# Shaping a minibinder against an LprI-like protein

Our target is a protein from Betaproteobacteria that contains a lysozyme inhibitor LprI-like N-terminal domain. The site is a largely nonpolar helical surface, bordered by two more polar loops.

The target sequence is MKRASILAVTCLWMSSAAHAENMDCKNASDQLSLNRCADIEYQAADQKLNDIYSKLLKKVSPHGKPRLQKAERAWVAYRDVQCDFLASSPSPYSAQPMIHAYCLSRLTQAQTKLLDEQLHCQEGDIGCGQQ

We begin with this 72-residue minibinder: QSISVELAFRAHEVARREGLDLSSAPASVSELSDGADEAVYRLPDGRLLVVTRRQVGDDVEFTSRLKREDEQ

Folding the sequences together gives this model.
Amino acid sequence: MKRASILAVTCLWMSSAAHAENMDCKNASDQLSLNRCADIEYQAADQKLNDIYSKLLKKVSPHGKPRLQKAERAWVAYRDVQCDFLASSPSPYSAQPMIHAYCLSRLTQAQTKLLDEQLHCQEGDIGCGQQ
Amino acid sequence: QSISVELAFRAHEVARREGLDLSSAPASVSELSDGADEAVYRLPDGRLLVVTRRQVGDDVEFTSRLKREDEQ
């Protein structure tokens, strides 16, 4: 009895990841570059927010910590649905990733400012959470 | 945020408000002699959408205009 050899079909993916070069986002003018530049800026803004949030978690009291966590989870949900709505408009469809990432970046920068103000609260300051 | 992304976002915002058929990418992005930044979009009807970003004090101001290619 001859066994049929099953040749595994290997998909050869040509990776272009070997060139993580500097992207010129100041002069970006094609839509693929604009989309990538907007994503890079969002990732940087998101990292800054996470850094500020981590510092604030260490500062707040045991009573304040679960309230801060709940507020931040609700805010993340708000950010996601708001930017899905804003980026839902066509014109042209290839720009949707840029519009979406820009929306996320702007909201994330605004939230970072709000949490940074909380991080620099002094005892007794009005508008500061349970710290 | 990248200036090019800010200009592109504003161009798409204007196009949405005005019902313009905007291309996916600008025809040009450039710095003007006064230090402002500008993106120009060609519309299918032959007009140009020009979006300008200018630093005014501590604030950034965006303006937009529609013009024909033979306008200054």

Every structure and binding outcome here is a prediction, with no experiment behind it. Substitutions are always in the binder, and each design is compared with the parent sequence, the strongest candidate up to that point.

## The first helix and the loop that follows

Our first design combines Ser4Thr, in the first helix, with Ser24Asn, in the following loop. The interaction is predicted to be preserved. Ser4 hydrogen-bonds to the backbone of target Lys26 and Ala28, whereas threonine leans on target Leu34. Asn24 lets go of target Gln31. Nonpolar contact may offset the losses, and we keep the parent sequence.

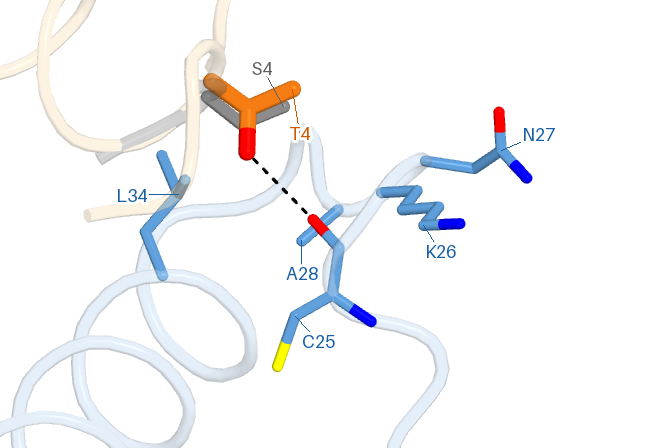
Ser4Thr beside target Cys25, Lys26, Ala28 and Leu34, with the old side chain gray, the new one orange and target residues blue. Here and below, any dashes link polar atoms that lie close in one sampled model; the text goes by what most predictions agree on, which may be fewer bonds.

Next comes Glu6Arg, in the same helix. Computed scoring places it below the parent sequence. Glu6 rests against target Tyr102, and the variant cannot be positioned reliably. Binder Arg10 already lies near target Arg106, so more positive charge may be unwelcome.

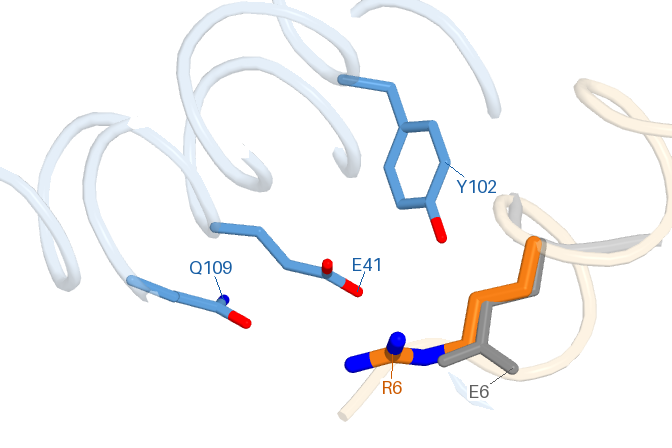
Glu6Arg with target Glu41, Tyr102 and Gln109.

Given Ser4Phe and Ser24Asn, the variant is expected to fall short of the parent sequence. Its placement is uncertain. Since Asn24 was tolerated alongside threonine, suspicion falls on phenylalanine, which is bulky and has no hydroxyl to offer the target backbone.

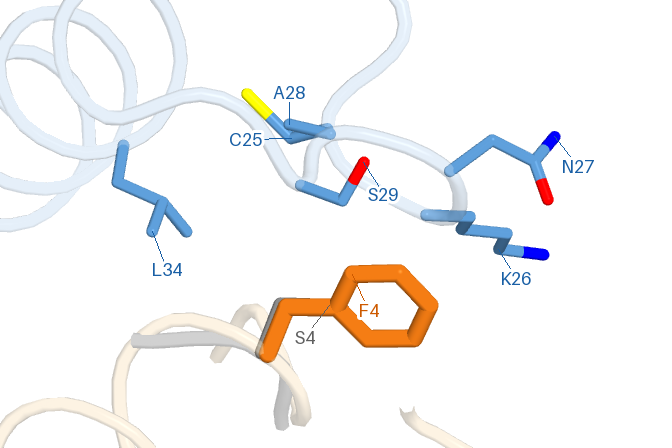
Ser4Phe with target Cys25, Lys26, Ala28 and Leu34.

Introduced alone, Phe9Tyr produces no net change in predicted binding. This helix position sits against target Leu86, Ile99 and Tyr102. Tyrosine keeps the aromatic ring, but the model is too uncertain to locate its contacts, and we do not adopt it here.

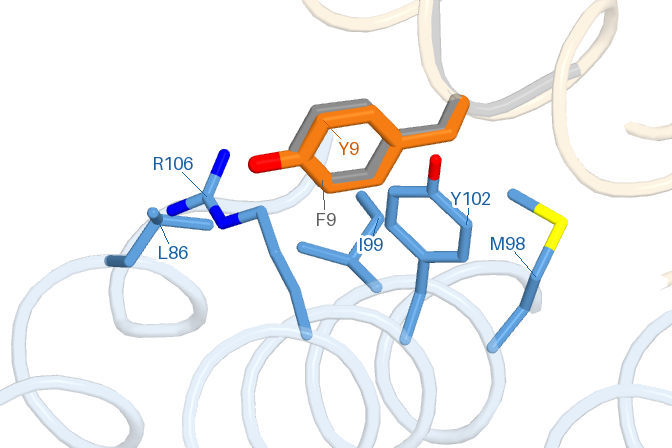
Phe9Tyr with target Leu86, Ile99 and Tyr102.

Now pair Phe9Tyr with Ser24Glu. The predicted binding outlook is positive. Tyr9 lies against target Ile99 and Tyr102, while Glu24 trades serine's contact with target Gln31 for glancing ones with Gln31, Pro92 and Ser94. Tyrosine alone was neutral, so the gain seems to need glutamate, although these light contacts hardly explain it. Both enter the parent sequence.

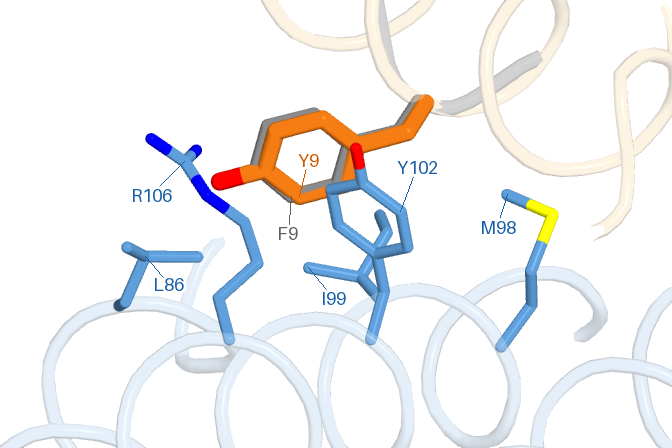
Phe9Tyr with target Leu86, Met98, Ile99 and Tyr102.

## The N-terminus, the helix and the first strand

The variant with Ser2Ala and Leu22Glu, both in loops, probably binds less strongly, according to the prediction. Ser2 hydrogen-bonds to the backbone of target Cys25, and Leu22 grazes target Pro92. Removing a hydroxyl or adding a charge could each be costly, but there is no dependable model to separate them.

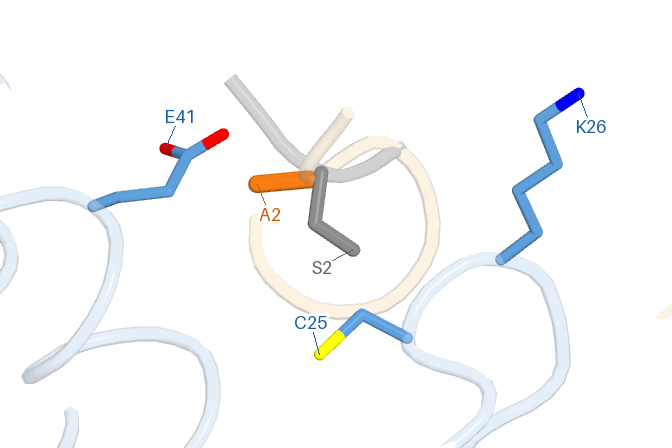
Ser2Ala with target Cys25, Lys26 and Glu41.

With Val5Ala and Asp21Asn, the predicted interaction is greatly weakened. Val5, in the helix, nestles among target Cys37, Ala38 and Tyr102, while the loop residue Asp21 only brushes target Ser91. Alanine could leave a cavity, though the complex is unresolved and the lost charge may matter too.

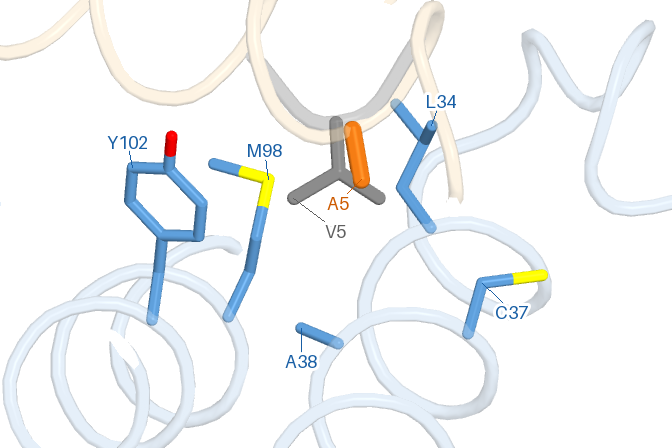
Val5Ala with target Cys37, Ala38 and Tyr102.

Moving to the first strand, we have Val29Met. Computed scoring places it above the parent sequence. Valine scarcely reaches target Ala28 and Ser29, whereas methionine settles against target Ser29 and Leu34. Its longer, flexible side chain appears to bridge a gap, and binder Asp21 also gains a hydrogen bond to target Ser91. We carry Met29 forward.

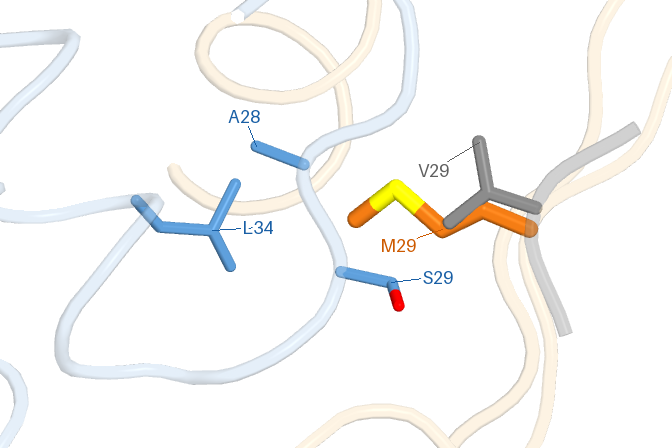
Val29Met with target Ala28, Ser29 and Leu34.

Given Gln1Pro, at the N-terminus, and Glu24Leu, the design is expected to bind less well. In the current parent sequence, Gln1 hydrogen-bonds to target Gln109 and Glu24 to target Ser94. Neither new side chain can do that: proline rests on target Tyr102, and leucine finds no lasting partner. Binder His12 gains a hydrogen bond to target Gln31, but Asp21 loses its own. These edges seem to prefer polar groups.

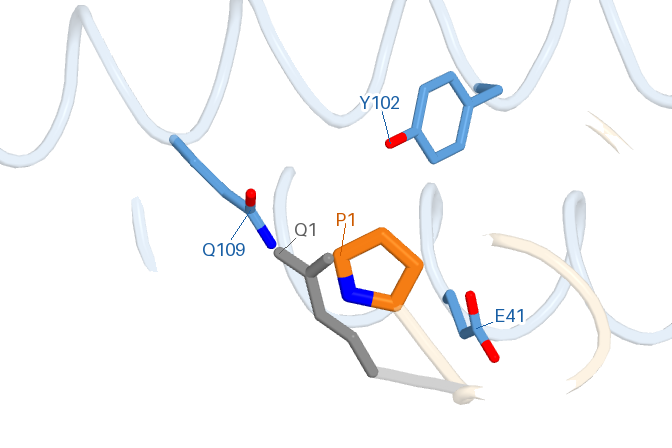
Gln1Pro with target Glu41, Tyr102 and Gln109.

Introduced together, Ser4Gly and Val5Leu produce a large predicted loss, with no trustworthy arrangement of the complex. Glycine removes the hydroxyl facing the target backbone and tends to destabilize helices. Leucine may crowd the space valine fills between target Leu34, Cys37, Ala38 and Tyr102. Either could be responsible.

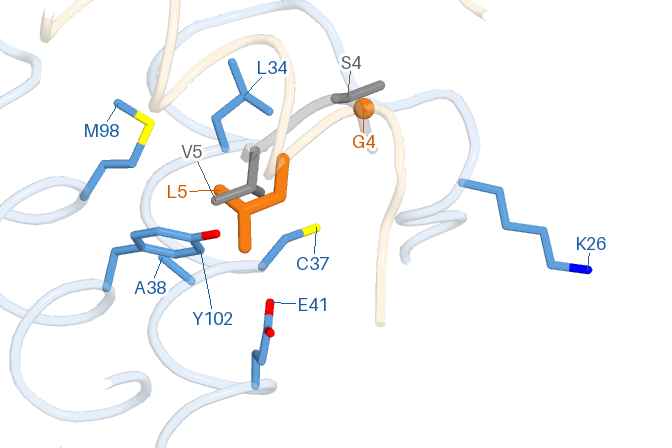
Val5Leu and Ser4Gly with target Lys26, Leu34, Cys37, Ala38 and Tyr102.

For Ser2Arg with His12Met, the modelled outlook is strongly negative. Arginine puts a long, charged chain where serine bonds to the backbone of target Cys25. Methionine replaces a helix histidine that lies against target Ala95 and Ile99. Both could disturb a close fit, but the variant's contacts cannot be read with confidence.

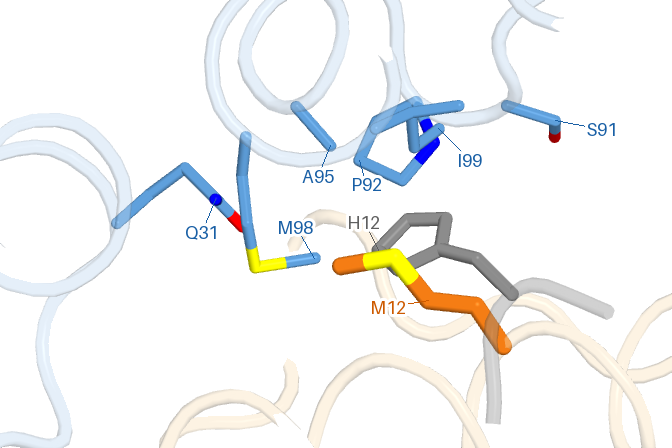
His12Met with target Pro92, Ala95 and Ile99.

## The loop around position 25 and the helix face

The Ala25Tyr variant is predicted to bind less strongly. This loop alanine skims target Ser29, Asp30 and Gln31, yet the larger tyrosine makes no steady contact. Binder Gln1 picks up contacts, but Met29 leaves target Leu34, suggesting that the bulk disturbs neighboring packing.

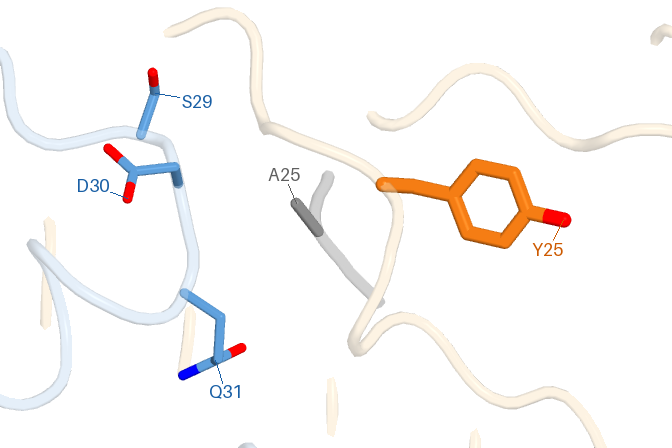
Ala25Tyr with target Ser29, Asp30 and Gln31.

With Ser4Thr and Ala25Gly, the predicted interaction is greatly strengthened. Threonine hydrogen-bonds to the backbone of target Cys25 and Ala28, where serine used Lys26 and Ala28, and it also presses against Ala28. Gly25 only brushes target Gln31, and binder Tyr9 gains contact with target Leu86. Glycine may let the loop relax, but threonine's earlier pairing was neutral and neither is tested alone. Both join the parent sequence.

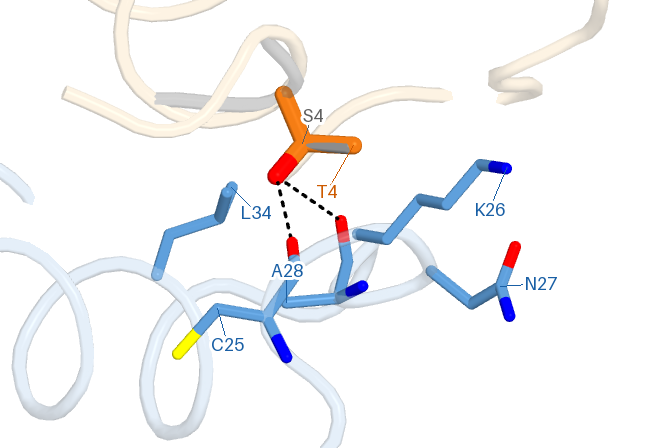
Ser4Thr with target Cys25, Lys26 and Ala28.

Now take Tyr9Phe with Glu24His. Computed scoring places this design far below the parent sequence. Phenylalanine keeps the ring's contacts with target Leu86, Ile99 and Tyr102. Histidine loses the hydrogen bond to target Ser94, and binder Asp21 and Leu22 both lose theirs to target Ser91. That points toward the loop, without clearing phenylalanine.

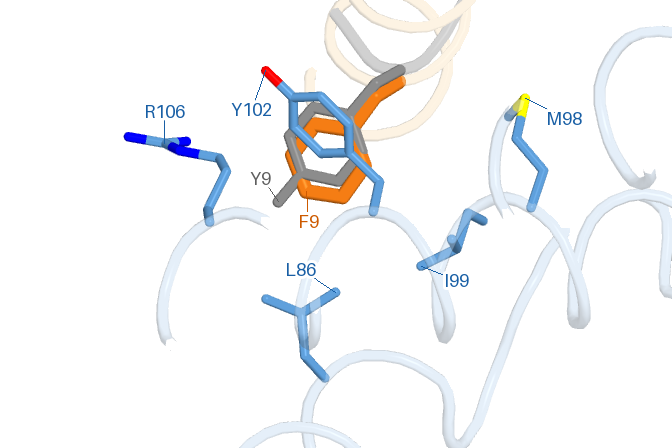
Tyr9Phe with target Leu86, Ile99 and Tyr102.

Given Tyr9Leu and His12Leu, the variant is expected to fall far short. Leu9 meets target Met98 and Tyr102 but gives up Leu86 and Ile99, while Leu12 keeps target Ile99 and loses Ala95. Binder Val5 and Ala8 also shed contacts, with target Ala38 and Leu34 respectively. Shape appears to matter here as well as hydrophobicity.

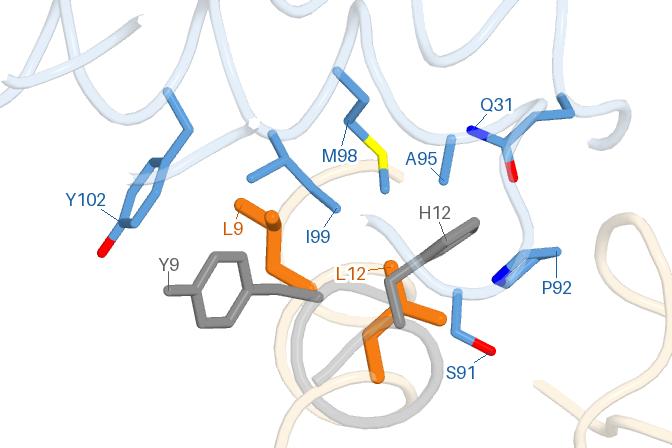
His12Leu and Tyr9Leu with target Leu86, Ala95, Met98, Ile99 and Tyr102.

Introducing Tyr9Leu with Pro26Ala produces a large loss in predicted binding. Leucine contacts target Met98, Ile99 and Tyr102 but again misses Leu86. In the loop, proline lies against target Ser29 and Leu34, whereas alanine just skims Ser29, and both hydrogen bonds to target Ser91 vanish. Losing the aromatic ring and proline's rigidity may each contribute.

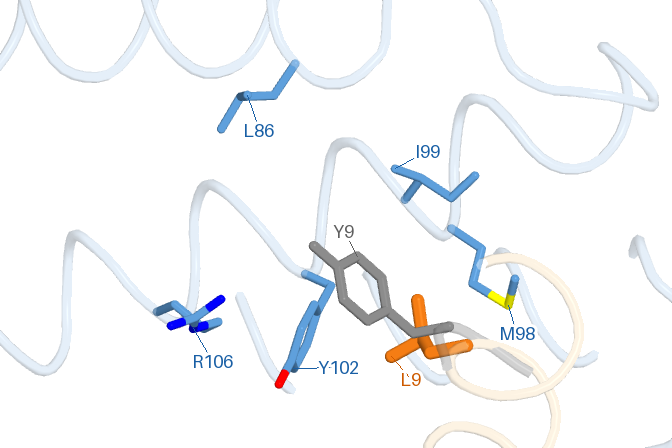
Tyr9Leu with target Leu86, Met98, Ile99 and Tyr102.

## The whole interface

The best design carries Ser4Thr, Phe9Tyr, Ser24Glu, Ala25Gly and Val29Met. It is predicted to bind far better than our starting point, with a confidently modelled interface.

Its sequence is QSITVELAYRAHEVARREGLDLSEGPASMSELSDGADEAVYRLPDGRLLVVTRRQVGDDVEFTSRLKREDEQ

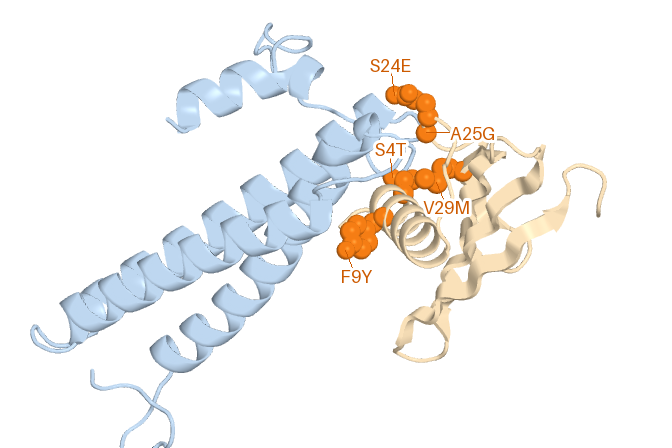
The final complex, with the target pale blue, the binder pale orange and side chains that differ from the start as orange spheres.

So what does this target want? The predictions favor a closely fitted binder helix: a small hydroxyl side chain at position 4 for the target's loop backbone, valine at 5, alanine at 8 against target Leu34 and Met98, an aromatic ring at 9 and histidine at 12. Nearby, they favor a small residue at 25, with Pro26 and Met29 covering target Ser29 and Leu34.

Around the edge, they favor hydrogen bonds: binder Gln1 to target Ser105, Asp21 and the Leu22 backbone to target Ser91, and Glu24 to target Ser94. They argue against arginine at 6, bulk at 4 or 25, leucine at 9, and replacing Ser2, Val5, His12 or Glu24. Most of these preferences come from paired substitutions, so the role of any single residue remains an inference.